Client: The site that interests me has a tryptophan on a helix, among acidic neighbours. The target is bacterial DNA-damage-inducible protein I, and the binder is an antibody Fv.

Target sequence: MRLEIIIDKKHQVPTSTMEALRQELLKQLGEKFPDLHVRVAPGSAMALTVSRASKEDKELAEAMVQEVWENADSWMPESVAS

Starting design: VH: QVQLQESGPGLVKPSETLSLTCTVSGFLSRKDSWHWVRQAPGKGLEWLGVINSAGFALYNTPFTSRLTISVDTSKNQFSLKLSSVTAADTAVYYCARSHRKDIDHWGQGTLVTVSS VL: EIVLTQSPDFQSVTPKEKVTITCRASQSVNDELHWYQQKPDQSPKLLIKHATELASGIPSRFSGSGSGTDFTLTINSLEAEDAATYYCQQAKILTYTFGQGTKLEIK

This is the structural model for those sequences.
């Protein structure tokens, strides 16, 4: 399975935050999908792509990505005082 | 109880940037997500985007090039900027909170008119 | 993208009647479907979460049913205050979508 998340550069998401997201996805999904490859990268638009997976595994992975995003308080770095 | 209040200019000129702020009273949970939804006069609800308390935003596809959502957790505020507006962007704009995927609290809404 | 289609678009109703509104999803959303009520000149209010769960403070005359692609909102004894537009919303996929709305009016 390959999981790719492109984050629109307009959001100015720190590189440390993107790496933390990548690591958390590996942690949460890696037991279920042991051959998982995760890429989190900046780009010109938001995108979520799951490849090299069955339809069922794609849907499960997508649901788990949303859960990871909604639980950001458990994995986000405390990087910037605002 | 969580309460949300939209603020910003009610009139914006075409081609300019629409800018709104939502002030959240009460508590700001790190597990909550913060939404912008709009409603053109006489039309249905249109979801614009969401930001989590960590500043990670996602946008509805038609808006990815024009829309920016940001959060300032120290002020209990999140904001919307929509660039290059036209008359089609005239709507009531709602800020809202979700907890565990359900949008359970809504602001009162603010009408923004795009007109010369 | 998940498209939600509501039926009917509009219904004129009499108090005490049972009213049903349907929402059909273009693909399965499991139970991640929510219902909202919007009264004239008011903000939307959450009625039903996760297809079947009453939101806090919602009267028991409201109920939700369904899973997968076909969902129903039921008002078991309509009251005059229930005149509103009702929206379904899917929360399975991060780019959330709303149905087009169902307007209920009192005769």
């Amino acid at each position: 399975m390959r999981l790719e998340i492109i984050i629109d550069k307009k959001h100015q998401v720190p590189t440390s935050t993107m790496e933390a997201l990548r690591q958390e996805l590996l942690k949460q999904l890696g037991e279920k999908f042991p051959d998982l490859h995760v890429r989190v990268a900046p780009g010109s638009a938001m995108a979520l792509t799951v490849s090299r997976a069955s339809k069922e595994d794609k849907e499960l992975a997508e649901a788990m990505v949303q859960e990871v995003w909604e639980n950001a308080d458990s994995w986000m770095p405390e990087s910037v005082a605002s | 109880q969580v309460q949300l209040q939209e603020s910003g200019p009610g009139l914006v000129k075409p081609s300019e940037t629409l800018s709104l702020t939502c002030t959240v009273s009460g508590f700001l949970s790190r597990k909550d997500s913060w939404h912008w939804v709009r409603q053109a006069p006489g039309k249905g609800l249109e979801w614009l985007g969401v930001i989590n308390s960590a500043g990670f935003a996602l946008y509805n596809t038609p808006f990815t090039s024009r829309l920016t959502i940001s959060v300032d957790t120290s002020k209990n505020q999140f904001s919307l900027k929509l660039s290059s507006v036209t008359a089609a962007d005239t709507a009531v704009y709602y800020c809202a909170r979700s907890h565990r995927k359900d949008i359970d609290h809504w602001g009162q809404g603010t009408l923004v008119t795009v007109s010369s | 993208e998940i498209v939600l289609t509501q039926s009917p678009d509009f219904q004129s109703v009499t108090p005490k009647e049972k009213v049903t509104i349907t929402c059909r999803a273009s693909q399965s959303v499991n139970d991640e479907l929510h219902w909202y009520q919007q009264k004239p000149d008011q903000s939307p209010k959450l009625l039903i979460k996760h297809a079947t769960e009453l939101a806090s403070g919602i009267p028991s005359r409201f109920s939700g049913s369904g899973s997968g692609t076909d969902f129903t909102l039921t008002i078991n004894s309509l009251e005059a205050e229930d005149a509103a537009t009702y929206y379904c919303q899917q929360a399975k996929i991060l780019t959330y979508t709303f149905g087009q709305g169902t307007k209920l009016e009192i005769k």

Consultant: That residue is Trp69, numbering sequentially along each chain, as we also do for the antibody. Binder residues are marked heavy or light, and the rest are the target's. All structures and binding outcomes here are computer predictions, not measurements.

Client: What does heavy S33W + N52M do, in CDR-H1 and CDR-H2?

Consultant: The mutant is a poorer predicted binder. Neither it nor the starting design docks convincingly, so contacts cannot explain the difference. The start remains the working design.

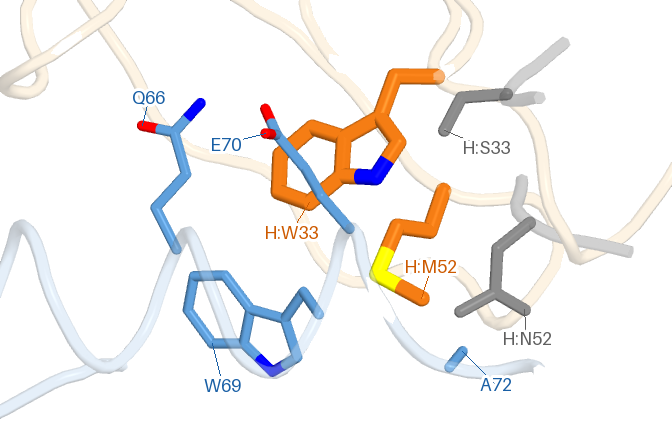
Heavy S33W + N52M near target Gln66, Trp69, Glu70 and Ala72, with old side chains gray, new ones orange and target residues blue. The close-ups each come from a single predicted structure, whose polar contacts are dashed; the description keeps to bonds found in a majority of the models.

Client: And heavy F56M + light K92Y?

Consultant: Predicted affinity increases, and both mutations carry forward. A defined binding mode appears, with heavy Met56 of CDR-H2 among Ile7, Val13, Leu21, Trp69 and Trp75, and light Tyr92 of CDR-L3 against Ala63. Flexible methionine plausibly suits that hydrophobic pocket, though the credit cannot be divided.

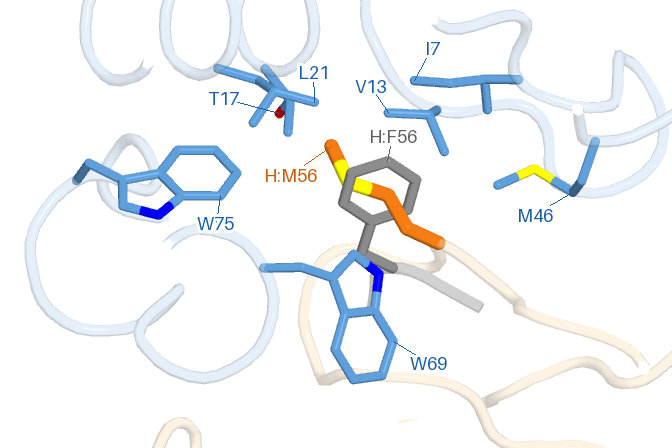
Heavy F56M with target Ile7, Val13, Leu21, Trp69 and Trp75.

Client: What about light Y92R?

Consultant: Predicted affinity is essentially unchanged, so tyrosine stays. Arginine rests against Ala63 too. Heavy Arg100 gains a hydrogen bond to Asn71, while light Ile93 loses contact with Glu62.

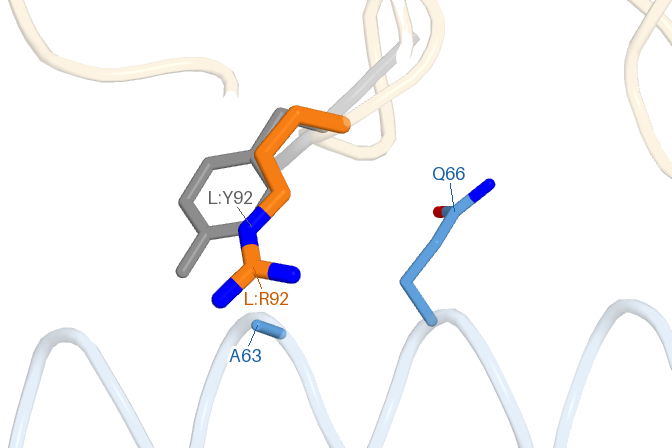
Light Y92R with target Ala63 and Gln66.

Client: How does heavy I51D fare?

Consultant: The modelled interaction gets far weaker, and isoleucine stays. Heavy Ile51 only grazes His11 and Trp69, yet the mutant has no reliable placement. The isoleucine may support CDR-H2 from within, where a charge would be costly.

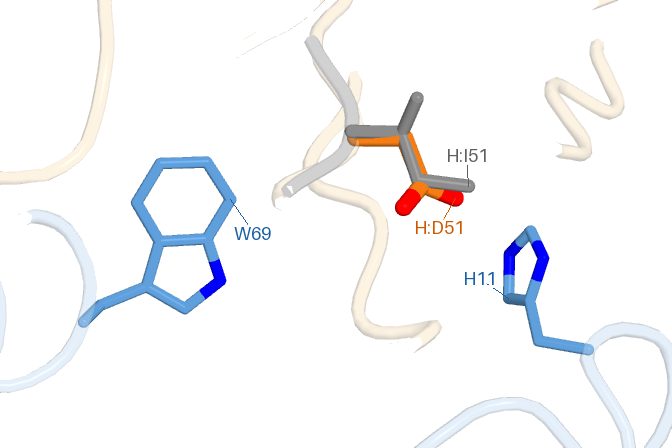
Heavy I51D laid onto the working design's pose, with target His11 and Trp69.

Client: What happens with heavy D32G?

Consultant: It is a better predicted binder and becomes the working design. Neither residue holds a lasting target contact here. Heavy Asn52 now meets Ala72, while heavy Lys31 eases off Asp73 and heavy Ser33 off Trp69. Perhaps glycine relaxes CDR-H1, or removing a negative charge helps near an acidic surface.

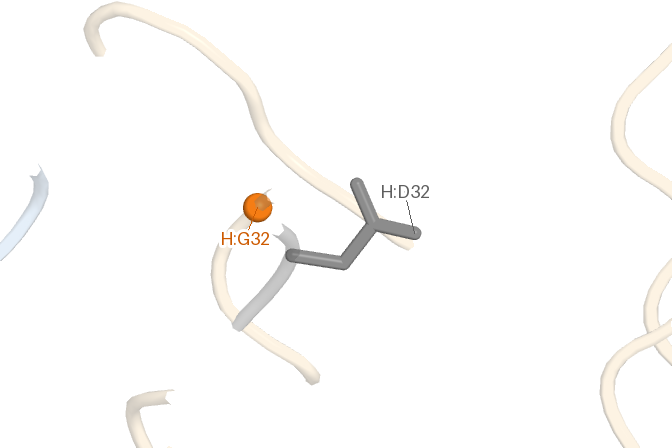
Heavy D32G, with no target residue close enough to draw.

Client: And heavy V50M?

Consultant: Predicted affinity decreases, so valine is kept. Both side chains lie against Trp69, but the binder shifts. Despite new contacts elsewhere, heavy Met56 loses Ile7 and Leu21, and heavy Ala57 loses His11. The longer side chain may lever CDR-H2 away from the pocket.

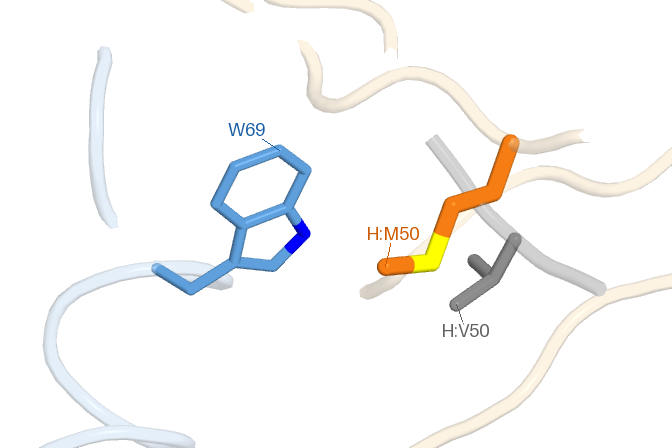
Heavy V50M with target Trp69.

Client: What of heavy M56Y + light L94Q + light T95Y?

Consultant: This is a far poorer predicted binder, and nothing carries forward. In the working design, heavy Met56 fills the pocket, light Leu94 contacts Leu48 and Gln66, and light Thr95 skims Gln66. The mutant finds no dependable fit. Putting polar groups into hydrophobic contacts is a likely cost, but no mutation is isolated.

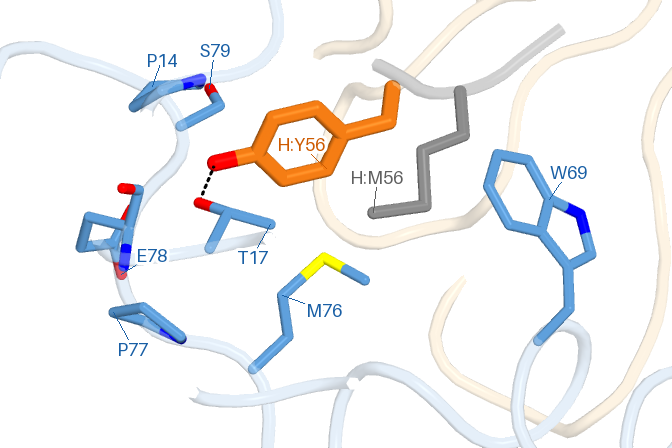
Heavy M56Y with target residues including Pro14, Thr17, Trp69 and Met76.

Client: How about heavy S33K + light Y92R + light I93K?

Consultant: The modelled interaction gets stronger, and all three join the working design. Where serine hardly reaches, heavy Lys33 lies along Trp69 and Glu70 and hydrogen-bonds to the Glu70 backbone. Light Arg92 trades the Ala63 contact for a bond from its backbone to Gln66, and light Lys93 gives up Glu62 and just brushes Gln66. Light Leu94 gains Glu70 but loses Leu48. Added positive charge may suit this acidic helix, although light Y92R alone changes little.

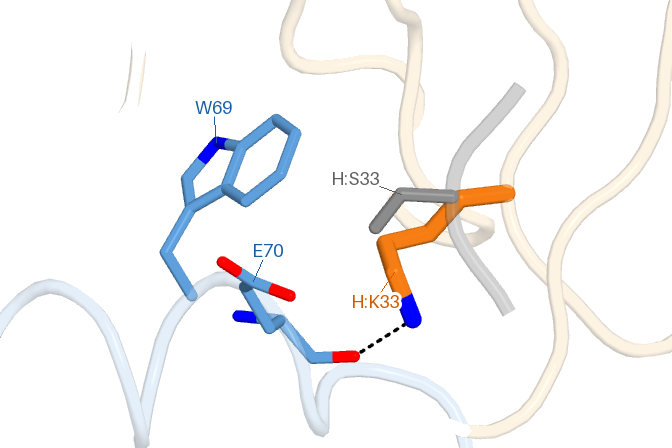
Heavy S33K with target Trp69 and Glu70.

Client: What does heavy K101R do, in CDR-H3?

Consultant: Predicted affinity increases, and arginine is adopted. It keeps lysine's salt bridge to Glu67 and contact with Glu70, and also leans on Gln66, probably helped by its broad guanidinium group. The heavy Met56 backbone gains a hydrogen bond to Trp69, while heavy Ser53 loses one to Asp73.

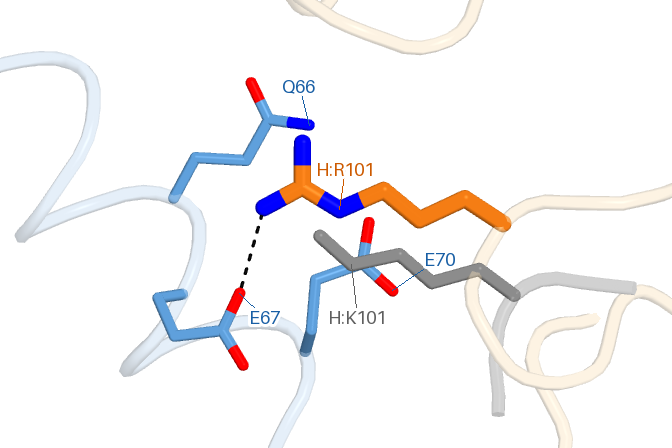
Heavy K101R with target Gln66, Glu67 and Glu70.

Client: And heavy K33F + light A91T + light R92F?

Consultant: Predicted affinity decreases sharply, so the working design stands. No credible complex forms in the model. Light Ala91 and Arg92 make only glancing contacts beforehand, whereas heavy Lys33 by now has a salt bridge to Glu70 that phenylalanine cannot make. That loss or the added bulk could be responsible.

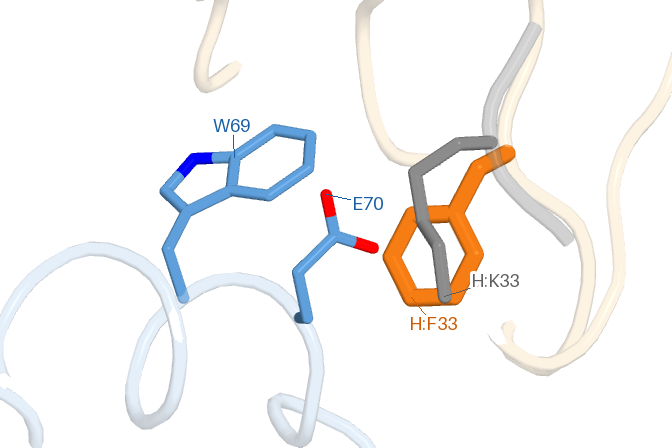
Heavy K33F with target Trp69 and Glu70.

Client: What about heavy R30N?

Consultant: The modelled interaction holds about level, and arginine stays. Heavy Arg30 lies against Met76, while asparagine merely grazes Asp73. Heavy Gly32 and Ser53 gain hydrogen bonds to Asp73 but heavy Met56 loses Trp75, so the changes may cancel.

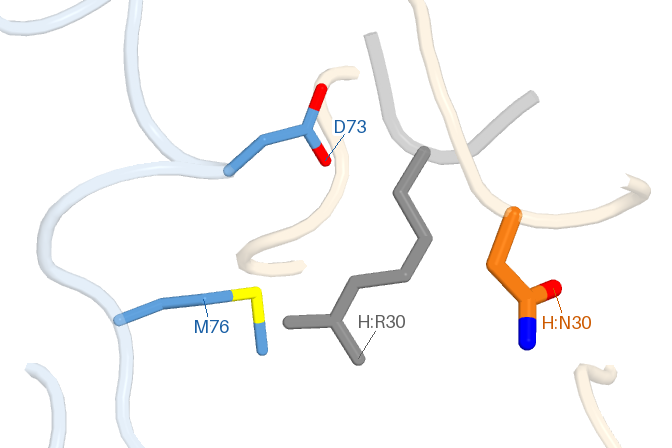
Heavy R30N with target Asp73 and Met76.

Client: How does heavy K33A + light R92K + light L94F compare?

Consultant: It is about an equal predicted binder and is not adopted. Heavy Ala33 gives up lysine's packing and bonds to Glu70. However, light Lys92 forms a salt bridge with Glu59, and light Phe94 adds Leu48 and Val65 to leucine's contacts. These gains may offset the loss, and heavy Lys33 appears dispensable in this combination.

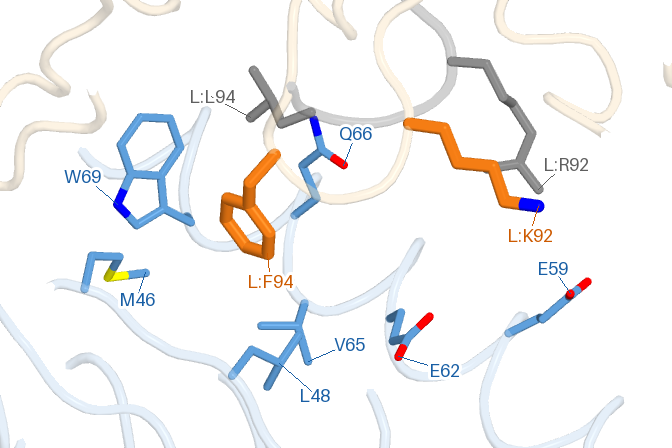
Light L94F + R92K with target residues including Leu48, Glu59, Val65, Gln66 and Trp69.

Client: And heavy G55L + heavy L58I + light E32Y?

Consultant: This mutant is a better predicted binder and becomes the working design. Direct contacts explain little. Heavy Leu55, like glycine, only skims His11 and Val13, heavy Ile58 keeps Trp69 but drops Met46, and light Tyr32 in CDR-L1 just reaches Glu67, where glutamate has no stable contact. Elsewhere, heavy Gly32 and Ser53 gain hydrogen bonds to Asp73. The benefit may come from loop adjustment or from removing another negative charge.

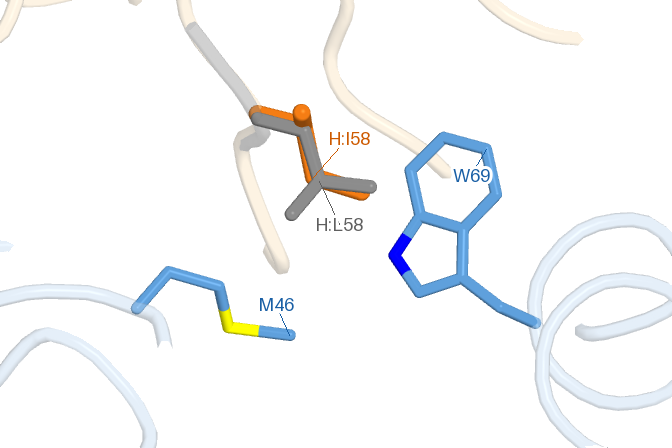
Heavy L58I with target Met46 and Trp69.

Client: What happens with heavy M56W + light Y96L?

Consultant: The modelled interaction gets weaker, and neither is kept. Heavy Trp56 retains methionine's contacts and adds Ile5, Met46 and Val65. But light Leu96 lacks tyrosine's hydrogen bond to Glu70, and heavy Gly32 and Ser53 lose bonds to Asp73. Extra packing apparently fails to repay the polar losses, though either mutation could be at fault.

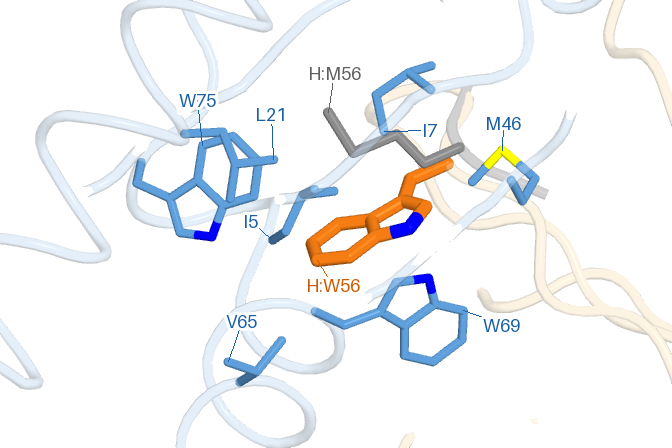
Heavy M56W with target Ile5, Ile7, Leu21, Met46, Val65, Trp69 and Trp75.

Client: And heavy V50L + heavy R101Y + light R92T?

Consultant: Predicted affinity decreases greatly, and the working design is unchanged. Heavy Tyr101 hydrogen-bonds to Glu67 but cannot replace arginine's salt bridges to Glu67 and Glu70. Heavy Leu50 scarcely meets Trp69, which also loses contacts from heavy Lys33 and Asn52, and light Thr92 loses the backbone bond to Gln66. Lost charge pairing and a looser fit around Trp69 probably both contribute.

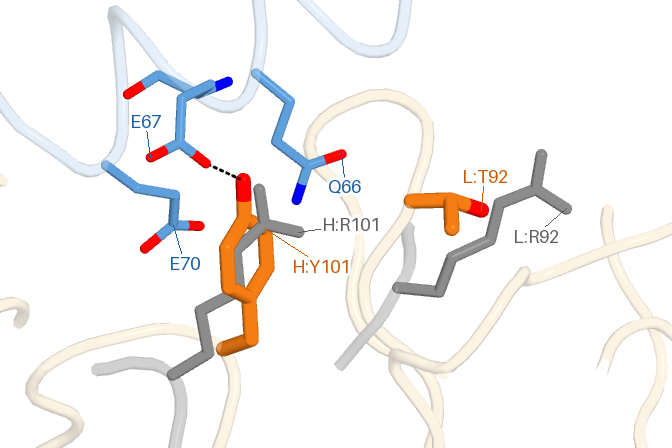
Heavy R101Y + light R92T with target Gln66, Glu67 and Glu70.

Client: Which design comes out best overall?

Consultant: The working design, a far better predicted binder than the start, with a confidently modelled interface. It carries heavy D32G + S33K + G55L + F56M + L58I + K101R and light E32Y + K92R + I93K.

Final design: VH: QVQLQESGPGLVKPSETLSLTCTVSGFLSRKGKWHWVRQAPGKGLEWLGVINSALMAIYNTPFTSRLTISVDTSKNQFSLKLSSVTAADTAVYYCARSHRRDIDHWGQGTLVTVSS VL: EIVLTQSPDFQSVTPKEKVTITCRASQSVNDYLHWYQQKPDQSPKLLIKHATELASGIPSRFSGSGSGTDFTLTINSLEAEDAATYYCQQARKLTYTFGQGTKLEIK

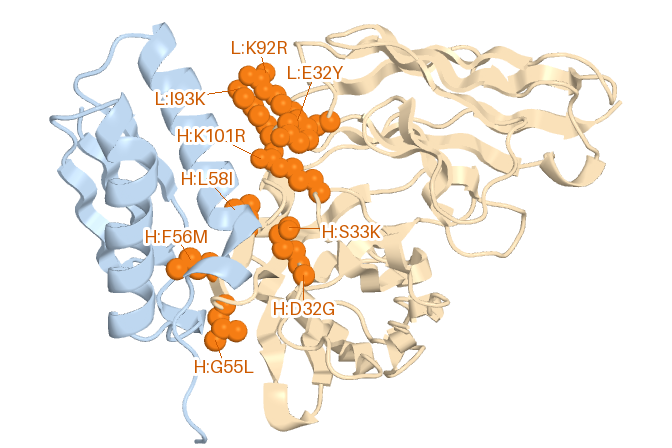
The whole final complex, with the target pale blue, the binder pale orange and side chains that differ from the start as orange spheres.

Client: So what does this target want from a binder?

Consultant: The predictions favor a snug hydrophobic fit around Trp69. That means flexible methionine at heavy 56, reaching Ile7, Leu21 and Trp75, compact valine at heavy 50, and nonpolar side chains at heavy 58 and light 94.

Along the acidic helix, they favor positive charges and hydrogen-bond donors. Heavy Arg101 pairs with Glu67 and Glu70, heavy Lys33 and light Tyr96 engage Glu70, and heavy Gly32 and Ser53 bond to Asp73. The backbones of light 92 and 94 hold Gln66, while heavy Tyr59 and heavy framework residues 67 to 69, all unvaried here, meet Lys10 and His11.

They disfavor aspartate at heavy 32 or 51 and longer side chains at heavy 50. Aromatic residues at heavy 33, 56 or 101 also accompany poorer predicted binding, though that evidence comes only from combined mutations. Above all, they argue against adding bulk at the expense of salt bridges and hydrogen bonds.